# Nanobody designs against an Armillaria tetratricopeptide repeat protein

Target, a tetratricopeptide repeat-domain-containing protein from Armillaria (possibly a single domain): MENIIINEQFRMAFYFNGDWQRAEYMQYKVLETYKDKFEKNHPKILDALSYLASIYWNQGRWKEAEELQLQVLELRNKVLGEEHPDTLTAMANLTCTYQNQGRWKEAEEVGTASLGIAEQSVRRRTS

Starting nanobody, numbered sequentially along the chain: QVQLQESGGGLVQAGGSLRLSCAASGNPFSFNAMGWYRQAPGKEREFVAAIIGVSITYYADSVKGRFTISRDNAKNTVYLQMNSLKPEDTAVYYCASGFGDYWGQGTQVTVSS

This is the structural model for those sequences.
């Protein structure tokens, strides 16, 4: 348990410095610890999966990033709802992955949908 | 820790142009989606424009064709080019990331007739 904080600190340092391979290694340790502690749909596990997808994304591993991002999006939609900022962030992350794969139509569809939802959500929060 | 810092506001004549900048620092996860919002005196904060990645953009109807959002991924900076400005564009403009998770302090834009 106390090692999770240290592992996250090392992961962040490696990520910030562009050492994606070591960041990935540390993120697997973080994810392993969270899976032992939390249920599979727990927000912390979903956040850890999203972080791993970002590491894959920075390595150019688009298909691996996409797989995790689709999983995170689906589960956040079920747990938090489609208007939740974390769900919308998952849509934006997937959009960027599609763009790097040259899948422009899919990127446009998901990206535009997330921004339209975000506009509506701001109006409700301020009204 | 995400920090957003707007710049480029000021006073401009109607019909003029102004470019706002938003420098983002901190957690890189929050920067895939970035946007601009504004609040005029006595009015509710409203959506202006947003961008995902470098090319997926979305604009409020009131600014379409006049405003352009763009970004420089190398600098984590987002821009709002405002052309054909009108007095009704007068507001404090806020940069936001993560669909409103983080906000800047705002920059004043005043459009005189």
């Amino acid at each position: 348990m106390e090692n999770i904080i240290i592992n996250e600190q090392f992961r962040m340092a490696f990520y910030f410095n562009g050492d994606w391979q070591r960041a990935e290694y540390m993120q697997y340790k973080v994810l392993e610890t969270y899976k032992d502690k939390f249920e599979k749909n727990h927000p912390k596990i979903l956040d850890a999966l999203s972080y791993l997808a970002s590491i894959y994304w920075n390595q150019g591993r688009w298909k691996e990033a996409e797989e995790l991002q689709l999983q995170v999006l689906e589960l956040r939609n079920k747990v938090l709802g489609e208007e939740h900022p974390d769900t919308l962030t998952a849509m934006a992350n997937l959009t960027c992955t599609y763009q790097n794969q040259g899948r422009w139509k899919e990127a446009e569809e998901v990206g535009t949908a997330s921004l339209g939802i975000a506009e509506q959500s701001v109006r409700r929060r301020t009204s | 820790q995400v920090q957003l810092q707007e710049s480029g506001g000021g006073l401009v004549q109607a019909g003029g142009s102004l470019r706002l900048s938003c420098a983002a620092s901190g957690n890189p996860f929050s920067f895939n989606a970035m946007g601009w919002y504004r609040q005029a005196p006595g009015k509710e904060r409203e959506f202006v424009a947003a961008i995902i990645g470098v090319s997926i953009t979305y604009y409020a109807d009131s600014v379409k064709g006049r405003f352009t959002i763009s970004r420089d991924n190398a600098k984590n900076t987002v821009y709002l080019q405002m052309n054909s400005l009108k007095p009704e564009d007068t507001a404090v403009y806020y940069c936001a990331s993560g669909f409103g998770d983080y906000w800047g302090q705002g920059t004043q834009v005043t459009v005189s007739s």

Nothing here was measured: the structures and all effects on binding are a prediction model's guesses, presumably reasonable ones.

## CDR3 and CDR2 against the target's helices

F99L, in the nanobody's CDR3, came out behind the starting sequence in the prediction. Phe99 had lain against target Leu88, Thr89, Ala92, Ser114, Leu115 and Ala118, a largely nonpolar surface. Leucine no longer reached Thr89 or Ala92, and despite some new contacts elsewhere, it probably covered too little of that surface.

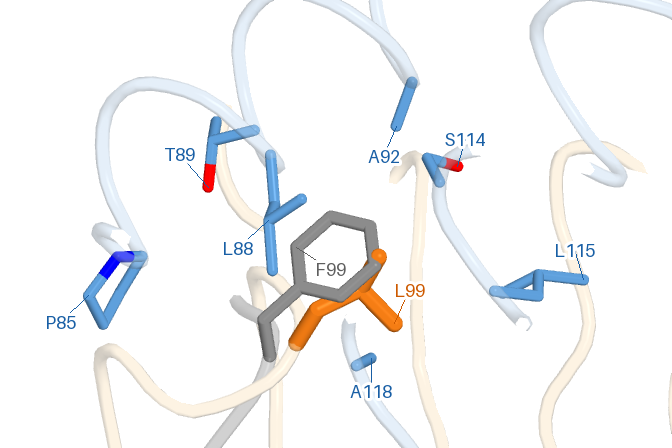
F99L, with the old side chain in gray, the new one in orange and target residues, including Leu88, Thr89, Ala92 and Leu115, in blue. Here and below, any dashes link polar atoms that lie close in one sampled model; only those that persist from model to model count as bonds in the text.

F99D brought a large predicted loss. The model could no longer place the nanobody with confidence, so there were no reliable new contacts to compare. Burying a short, charged side chain among the target's leucines and alanines would be costly, which may explain the result.

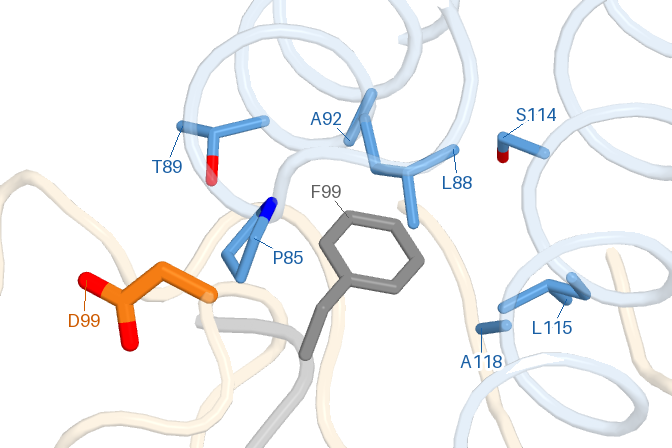
F99D laid onto the earlier design's pose, near target Leu88, Ala92, Leu115 and Ala118.

With Y58K, in CDR2, the design came out ahead in the prediction. Tyr58 had rested on target Thr112, Leu115, Gly116 and Glu119, and had hydrogen-bonded to Glu119. Lysine touched less of this helix but formed a salt bridge with Glu119 while its hydrocarbon stem stayed against Leu115. The charge pair was the likely benefit, although CDR1 also gained contacts, Pro28 with target Tyr51 and Phe29 with target Asp47 and Ser50. This design became the parent sequence, on which further swaps were made.

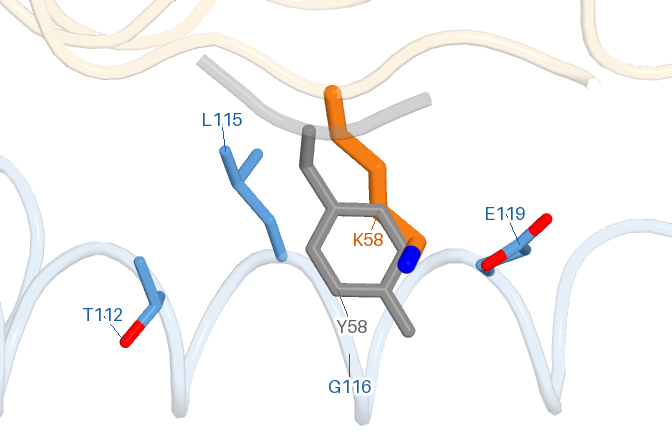
Y58K beside target Thr112, Leu115, Gly116 and Glu119.

G98N, in CDR3, was level with the parent sequence in the prediction. Gly98 had only grazed target Pro85 and Thr89, whereas asparagine settled against Thr89. There was evidently room for a side chain, but CDR1 gave up its recently gained contacts as others formed, and the swap was not kept.

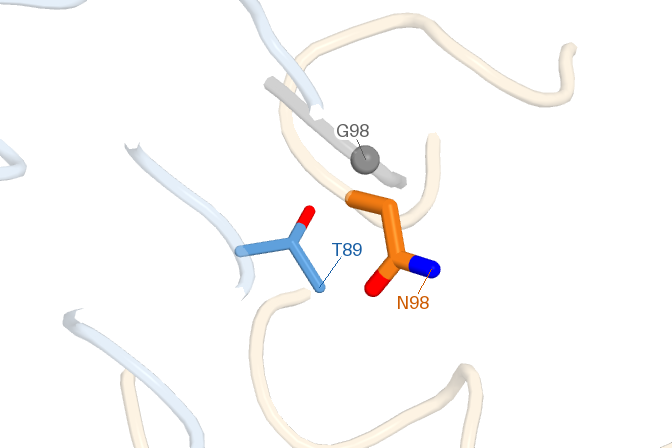
G98N next to target Thr89.

## CDR1, CDR2 and the surface under CDR3

The CDR1 swap G26T gave a predicted loss. Threonine packed against target Phe16, which glycine had hardly reached. Farther along the loop, however, Phe29 lost its contact with target Asp47 and its backbone hydrogen bond to target Asn93. Glycine permits backbone angles that other residues resist, and the loop may have needed that freedom.

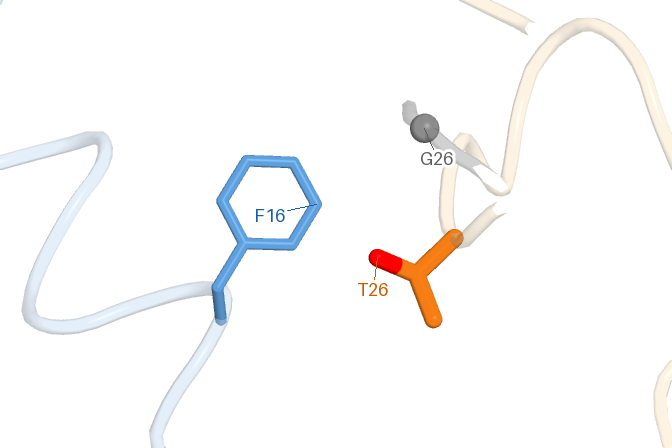
G26T near target Phe16, with the old nanobody laid onto the new pose.

S55A, in CDR2, fell behind in the prediction. The hydroxyl of Ser55 had hydrogen-bonded to target Gln99, and alanine, lacking that group, only brushed it. Phe29 also loosened against the target. The small polar contact appeared to help hold this edge of the interface.

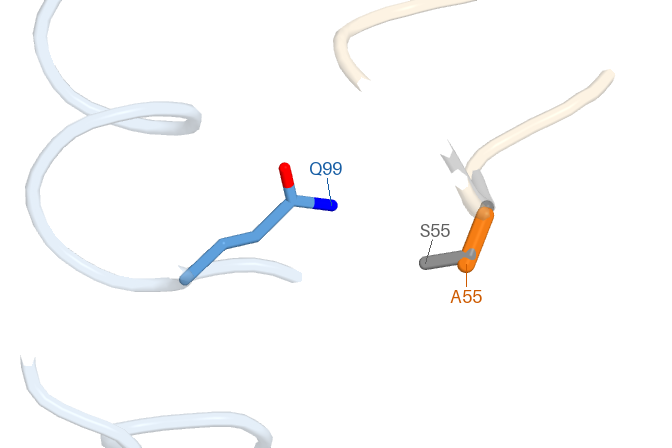
S55A beside target Gln99.

Lengthening a CDR1 side chain with N32Q led to a predicted loss. Asn32 had packed against target Ala92 and Cys96 and hydrogen-bonded to target Asn93. Glutamine retained only the Cys96 contact. It carries the same amide, but the extra carbon presumably put that group out of position for Asn93.

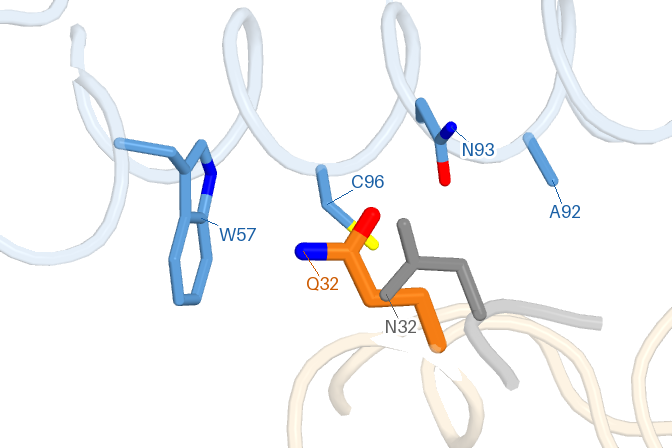
N32Q among target Trp57, Ala92, Asn93 and Cys96.

F99I came out behind the parent sequence in the prediction. In that parent, Phe99 spanned target Pro85, Leu88, Thr89, Ala92, Ser114 and Ala118, with a backbone hydrogen bond to target Arg125. Isoleucine held on to just Leu88 and Ala118. As with leucine, a compact, branched side chain seemed a poor substitute for a flat ring.

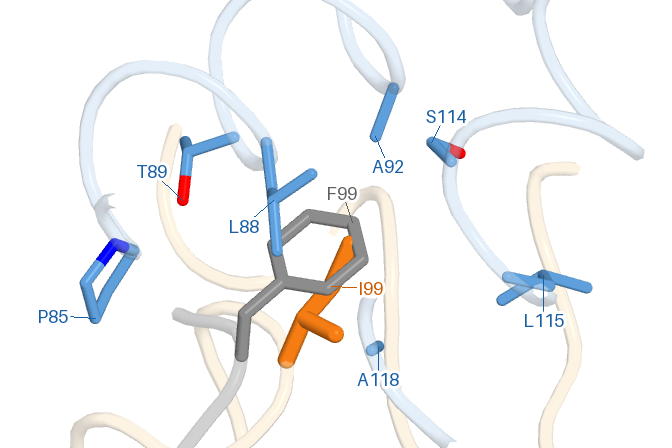
F99I against the target surface that includes Pro85, Leu88, Ala92 and Ala118.

For G26E, the prediction was a loss. Glutamate, like glycine, scarcely met target Phe16, while Pro28 left target Tyr51 and Phe29 again lost its backbone bond to target Asn93. That such different replacements as threonine and glutamate both disturbed CDR1 suggested that position 26 mattered for the loop's shape.

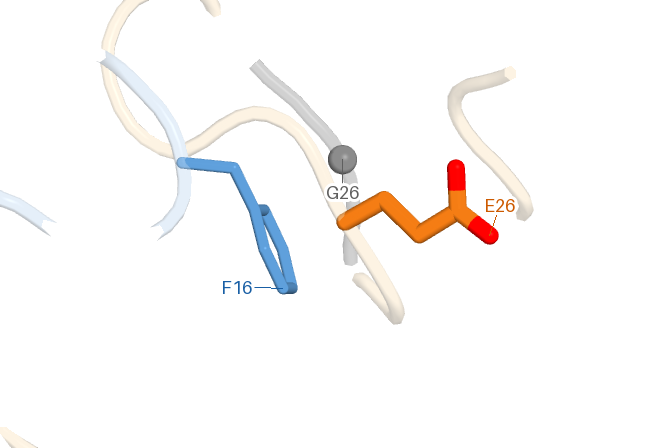
G26E near target Phe16, with the old nanobody laid onto the new pose.

F99W finished far behind in the prediction. Tryptophan stayed on target Leu88 and Ala118, reached Leu115 and hydrogen-bonded to the backbone of Leu88. It gave up phenylalanine's contacts with Pro85, Thr89, Ala92 and Ser114, though, and CDR1 lost contacts too. The larger ring probably could not sit as phenylalanine had, and the new bond did not compensate.

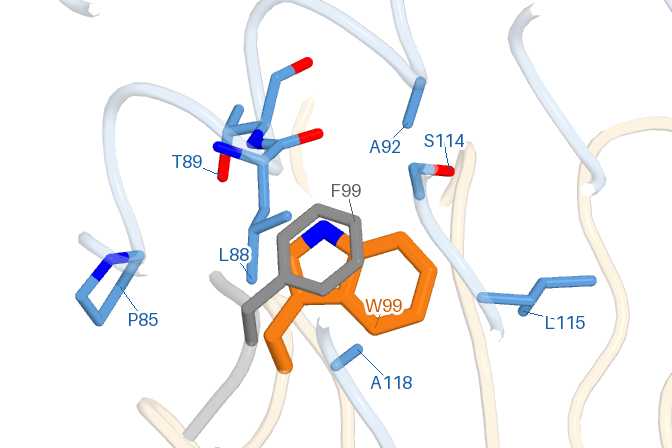
F99W among target Leu88, Thr89, Ala92, Leu115 and Ala118.

## Around target Leu115 and along CDR1

A33F, at the end of CDR1, produced a predicted gain. Ala33 had made only a glancing contact with target Ala92. Phenylalanine extended to target Leu115 and Ala118 without displacing contacts elsewhere, and likely filled vacant space over this nonpolar patch. The design, now Y58K/A33F, became the parent sequence.

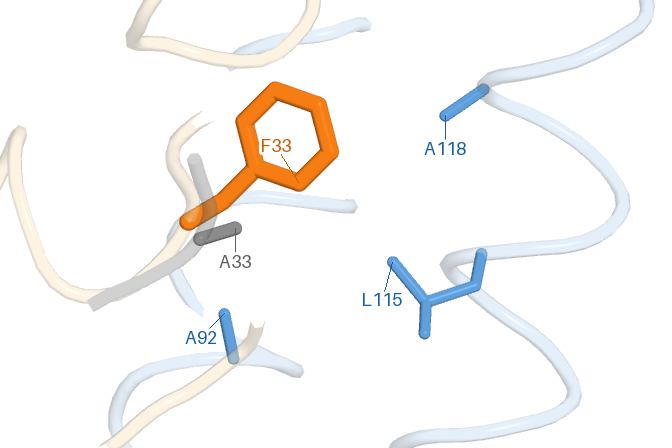
A33F with target Ala92, Leu115 and Ala118.

F31R, also in CDR1, resulted in a predicted loss. Neither phenylalanine nor arginine had a lasting contact with the target, so direct contacts did not explain it. Nearby, Pro28 lost target Tyr51, and Phe29 lost target Asp47 and its bond to target Asn93. Phe31 may have supported the loop from within the nanobody.

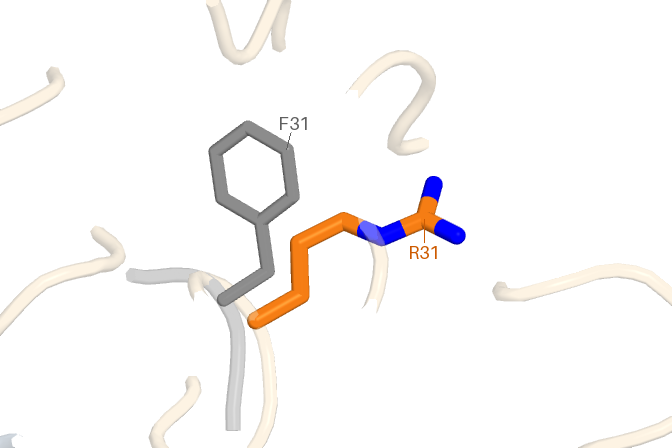
F31R, with no target residue close enough to be drawn.

F99L, this time alongside Lys58 and Phe33, came out far behind in the prediction. Leucine kept target Pro85, Leu88 and Ala118 and made a backbone hydrogen bond to target Arg125, but lost Thr89, Ala92 and Ser114. Phe33 picked up Ala92, while Pro28 and Phe29 both came off target Tyr51. The added ring at position 33 apparently could not stand in for the one at 99.

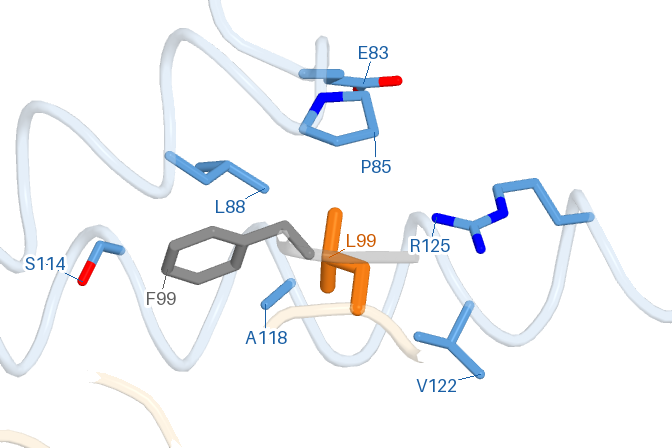
F99L near target Pro85, Leu88, Ser114, Ala118 and Arg125.

A predicted loss followed K58L in CDR2. Leucine still lay against target Leu115 and Glu119, but it lost Gly116 and could not form lysine's salt bridge with Glu119. Phe29 shed contacts as well. With lysine ahead of both tyrosine and leucine, positive charge looked more useful here than nonpolar bulk.

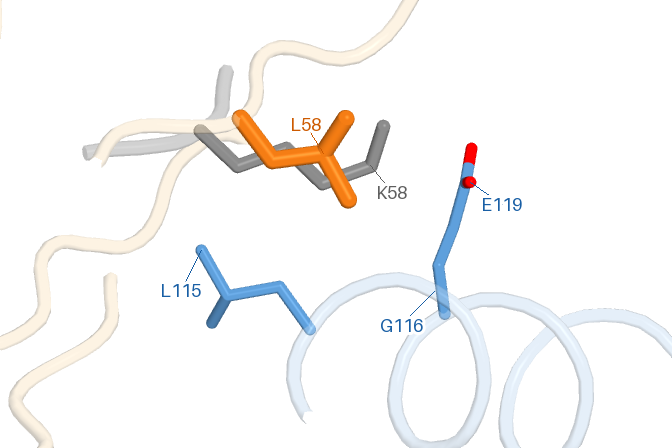
K58L beside target Leu115, Gly116 and Glu119.

## Near target Asp86 and under CDR1

D101S, in CDR3, left the prediction essentially unchanged. Asp101 had sat near target Asp86, a pairing of like charges. Serine removed that pairing but made only faint contact with target Pro85 and Asp86. The repulsion may have been weak, or serine offered too little in its place. The parent sequence kept Asp101.

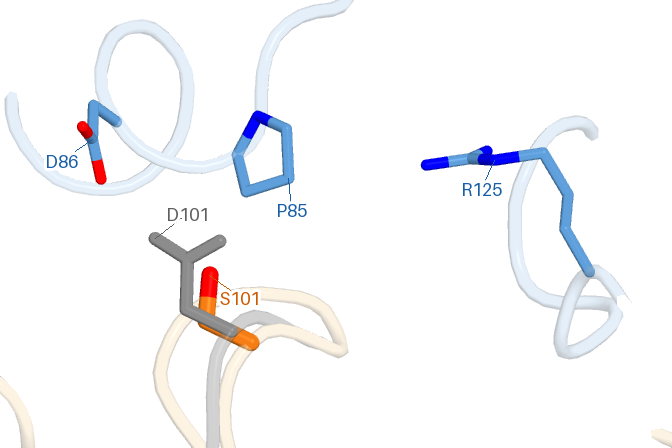
D101S near target Pro85, Asp86 and Arg125.

The CDR1 swap P28I came out behind in the prediction. Pro28 had nestled against target Tyr15 and Tyr51, whereas isoleucine found no stable contact. Phe29 lost its bond to target Asn93, and Phe33 lost target Ala118. Proline often stacks well on aromatic rings, and its rigidity may also have steadied the loop.

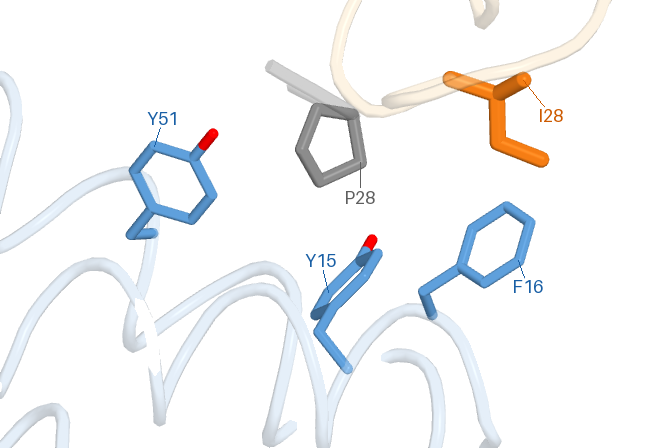
P28I by target Tyr15, Phe16 and Tyr51.

N32S showed neither a predicted gain nor a loss. Serine gave up asparagine's contact with target Cys96, but stayed on Ala92, packed against Asn93 and preserved the hydrogen bond to it. Set beside N32Q, this suggested that the bond mattered more than the amide itself. Asn32 was retained.

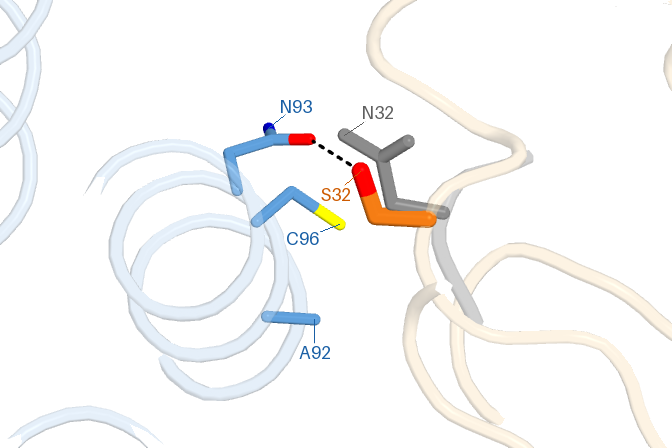
N32S with target Ala92, Asn93 and Cys96.

S30R, in CDR1, moved ahead of the parent sequence in the prediction. Ser30 had merely skimmed target Thr89. Arginine's long side chain formed salt bridges with target Asp47 and Asp86, and Pro28 added a contact with target Phe16. The arginine also came close to the like charge of target Arg76, but attraction to the aspartates apparently outweighed this. The swap was carried forward, making Y58K/A33F/S30R the parent sequence.

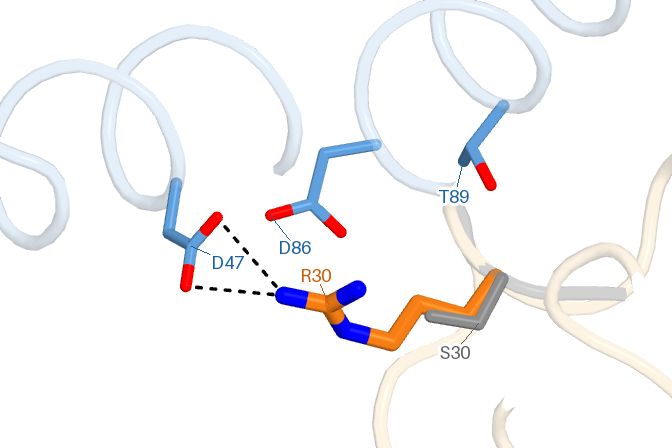
S30R with target Asp47, Asp86 and Thr89.

With N32I, the predicted loss was large. Isoleucine packed against target Ala92, Asn93 and Cys96, but its side chain could not replace asparagine's hydrogen bond to Asn93. Pro28 lost target Tyr51, and Phe29 lost target Asp47 and Ser50. Pressing a nonpolar group against an amide left without that partner was probably unfavorable.

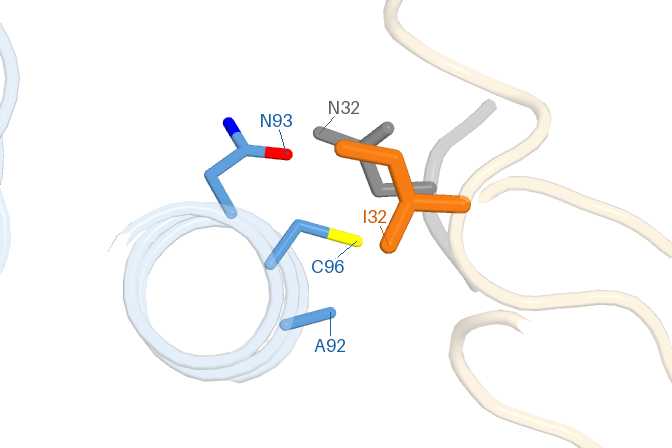
N32I against target Ala92, Asn93 and Cys96.

## The interface as a whole

The best design was S30R/A33F/Y58K, which came out far ahead of the starting nanobody in the prediction and had a confidently modelled interface.

Its sequence: QVQLQESGGGLVQAGGSLRLSCAASGNPFRFNFMGWYRQAPGKEREFVAAIIGVSITKYADSVKGRFTISRDNAKNTVYLQMNSLKPEDTAVYYCASGFGDYWGQGTQVTVSS

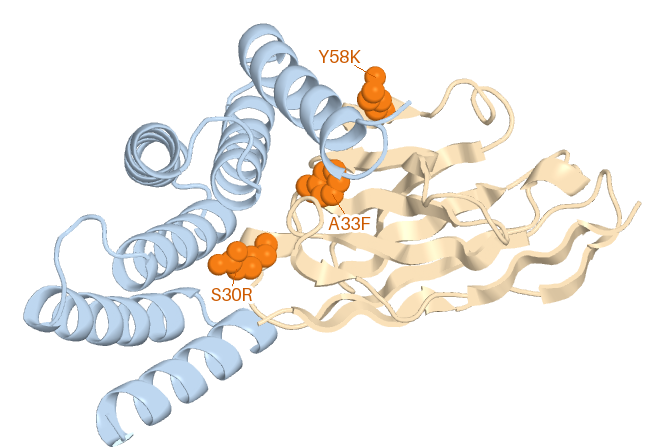
The whole final complex, with the target in pale blue, the nanobody in pale orange and the side chains that differ from the start as orange spheres.

At the nonpolar center, the predictions favored phenylalanine at nanobody position 99, over target Leu88, Thr89, Ala92 and Ala118, and another at position 33, on target Leu115 and Ala118. Nanobody Ile52, Ile56, Tyr37, Phe47 and Trp103 added packing nearby, and Phe29 lay against target Tyr51, but none of these was varied.

Around that center, the predictions favored long, positive side chains that reached the target's acids: Arg30 for target Asp47 and Asp86, and Lys58 for target Glu119. They also favored short hydrogen-bonding side chains, with asparagine or serine at position 32 for target Asn93 and serine at 55 for target Gln99. Gly26, Pro28 and Phe31 were best left in place, probably because they shaped CDR1, while the swaps tried at 98 and 101 made little difference.

The predictions argued most strongly against replacing Phe99, whether with a smaller, larger or charged residue, and against a nonpolar side chain at position 32. They also disfavored trading away the polar contacts at 55 and 58, or adding a local contact at the expense of CDR1's hold on the target.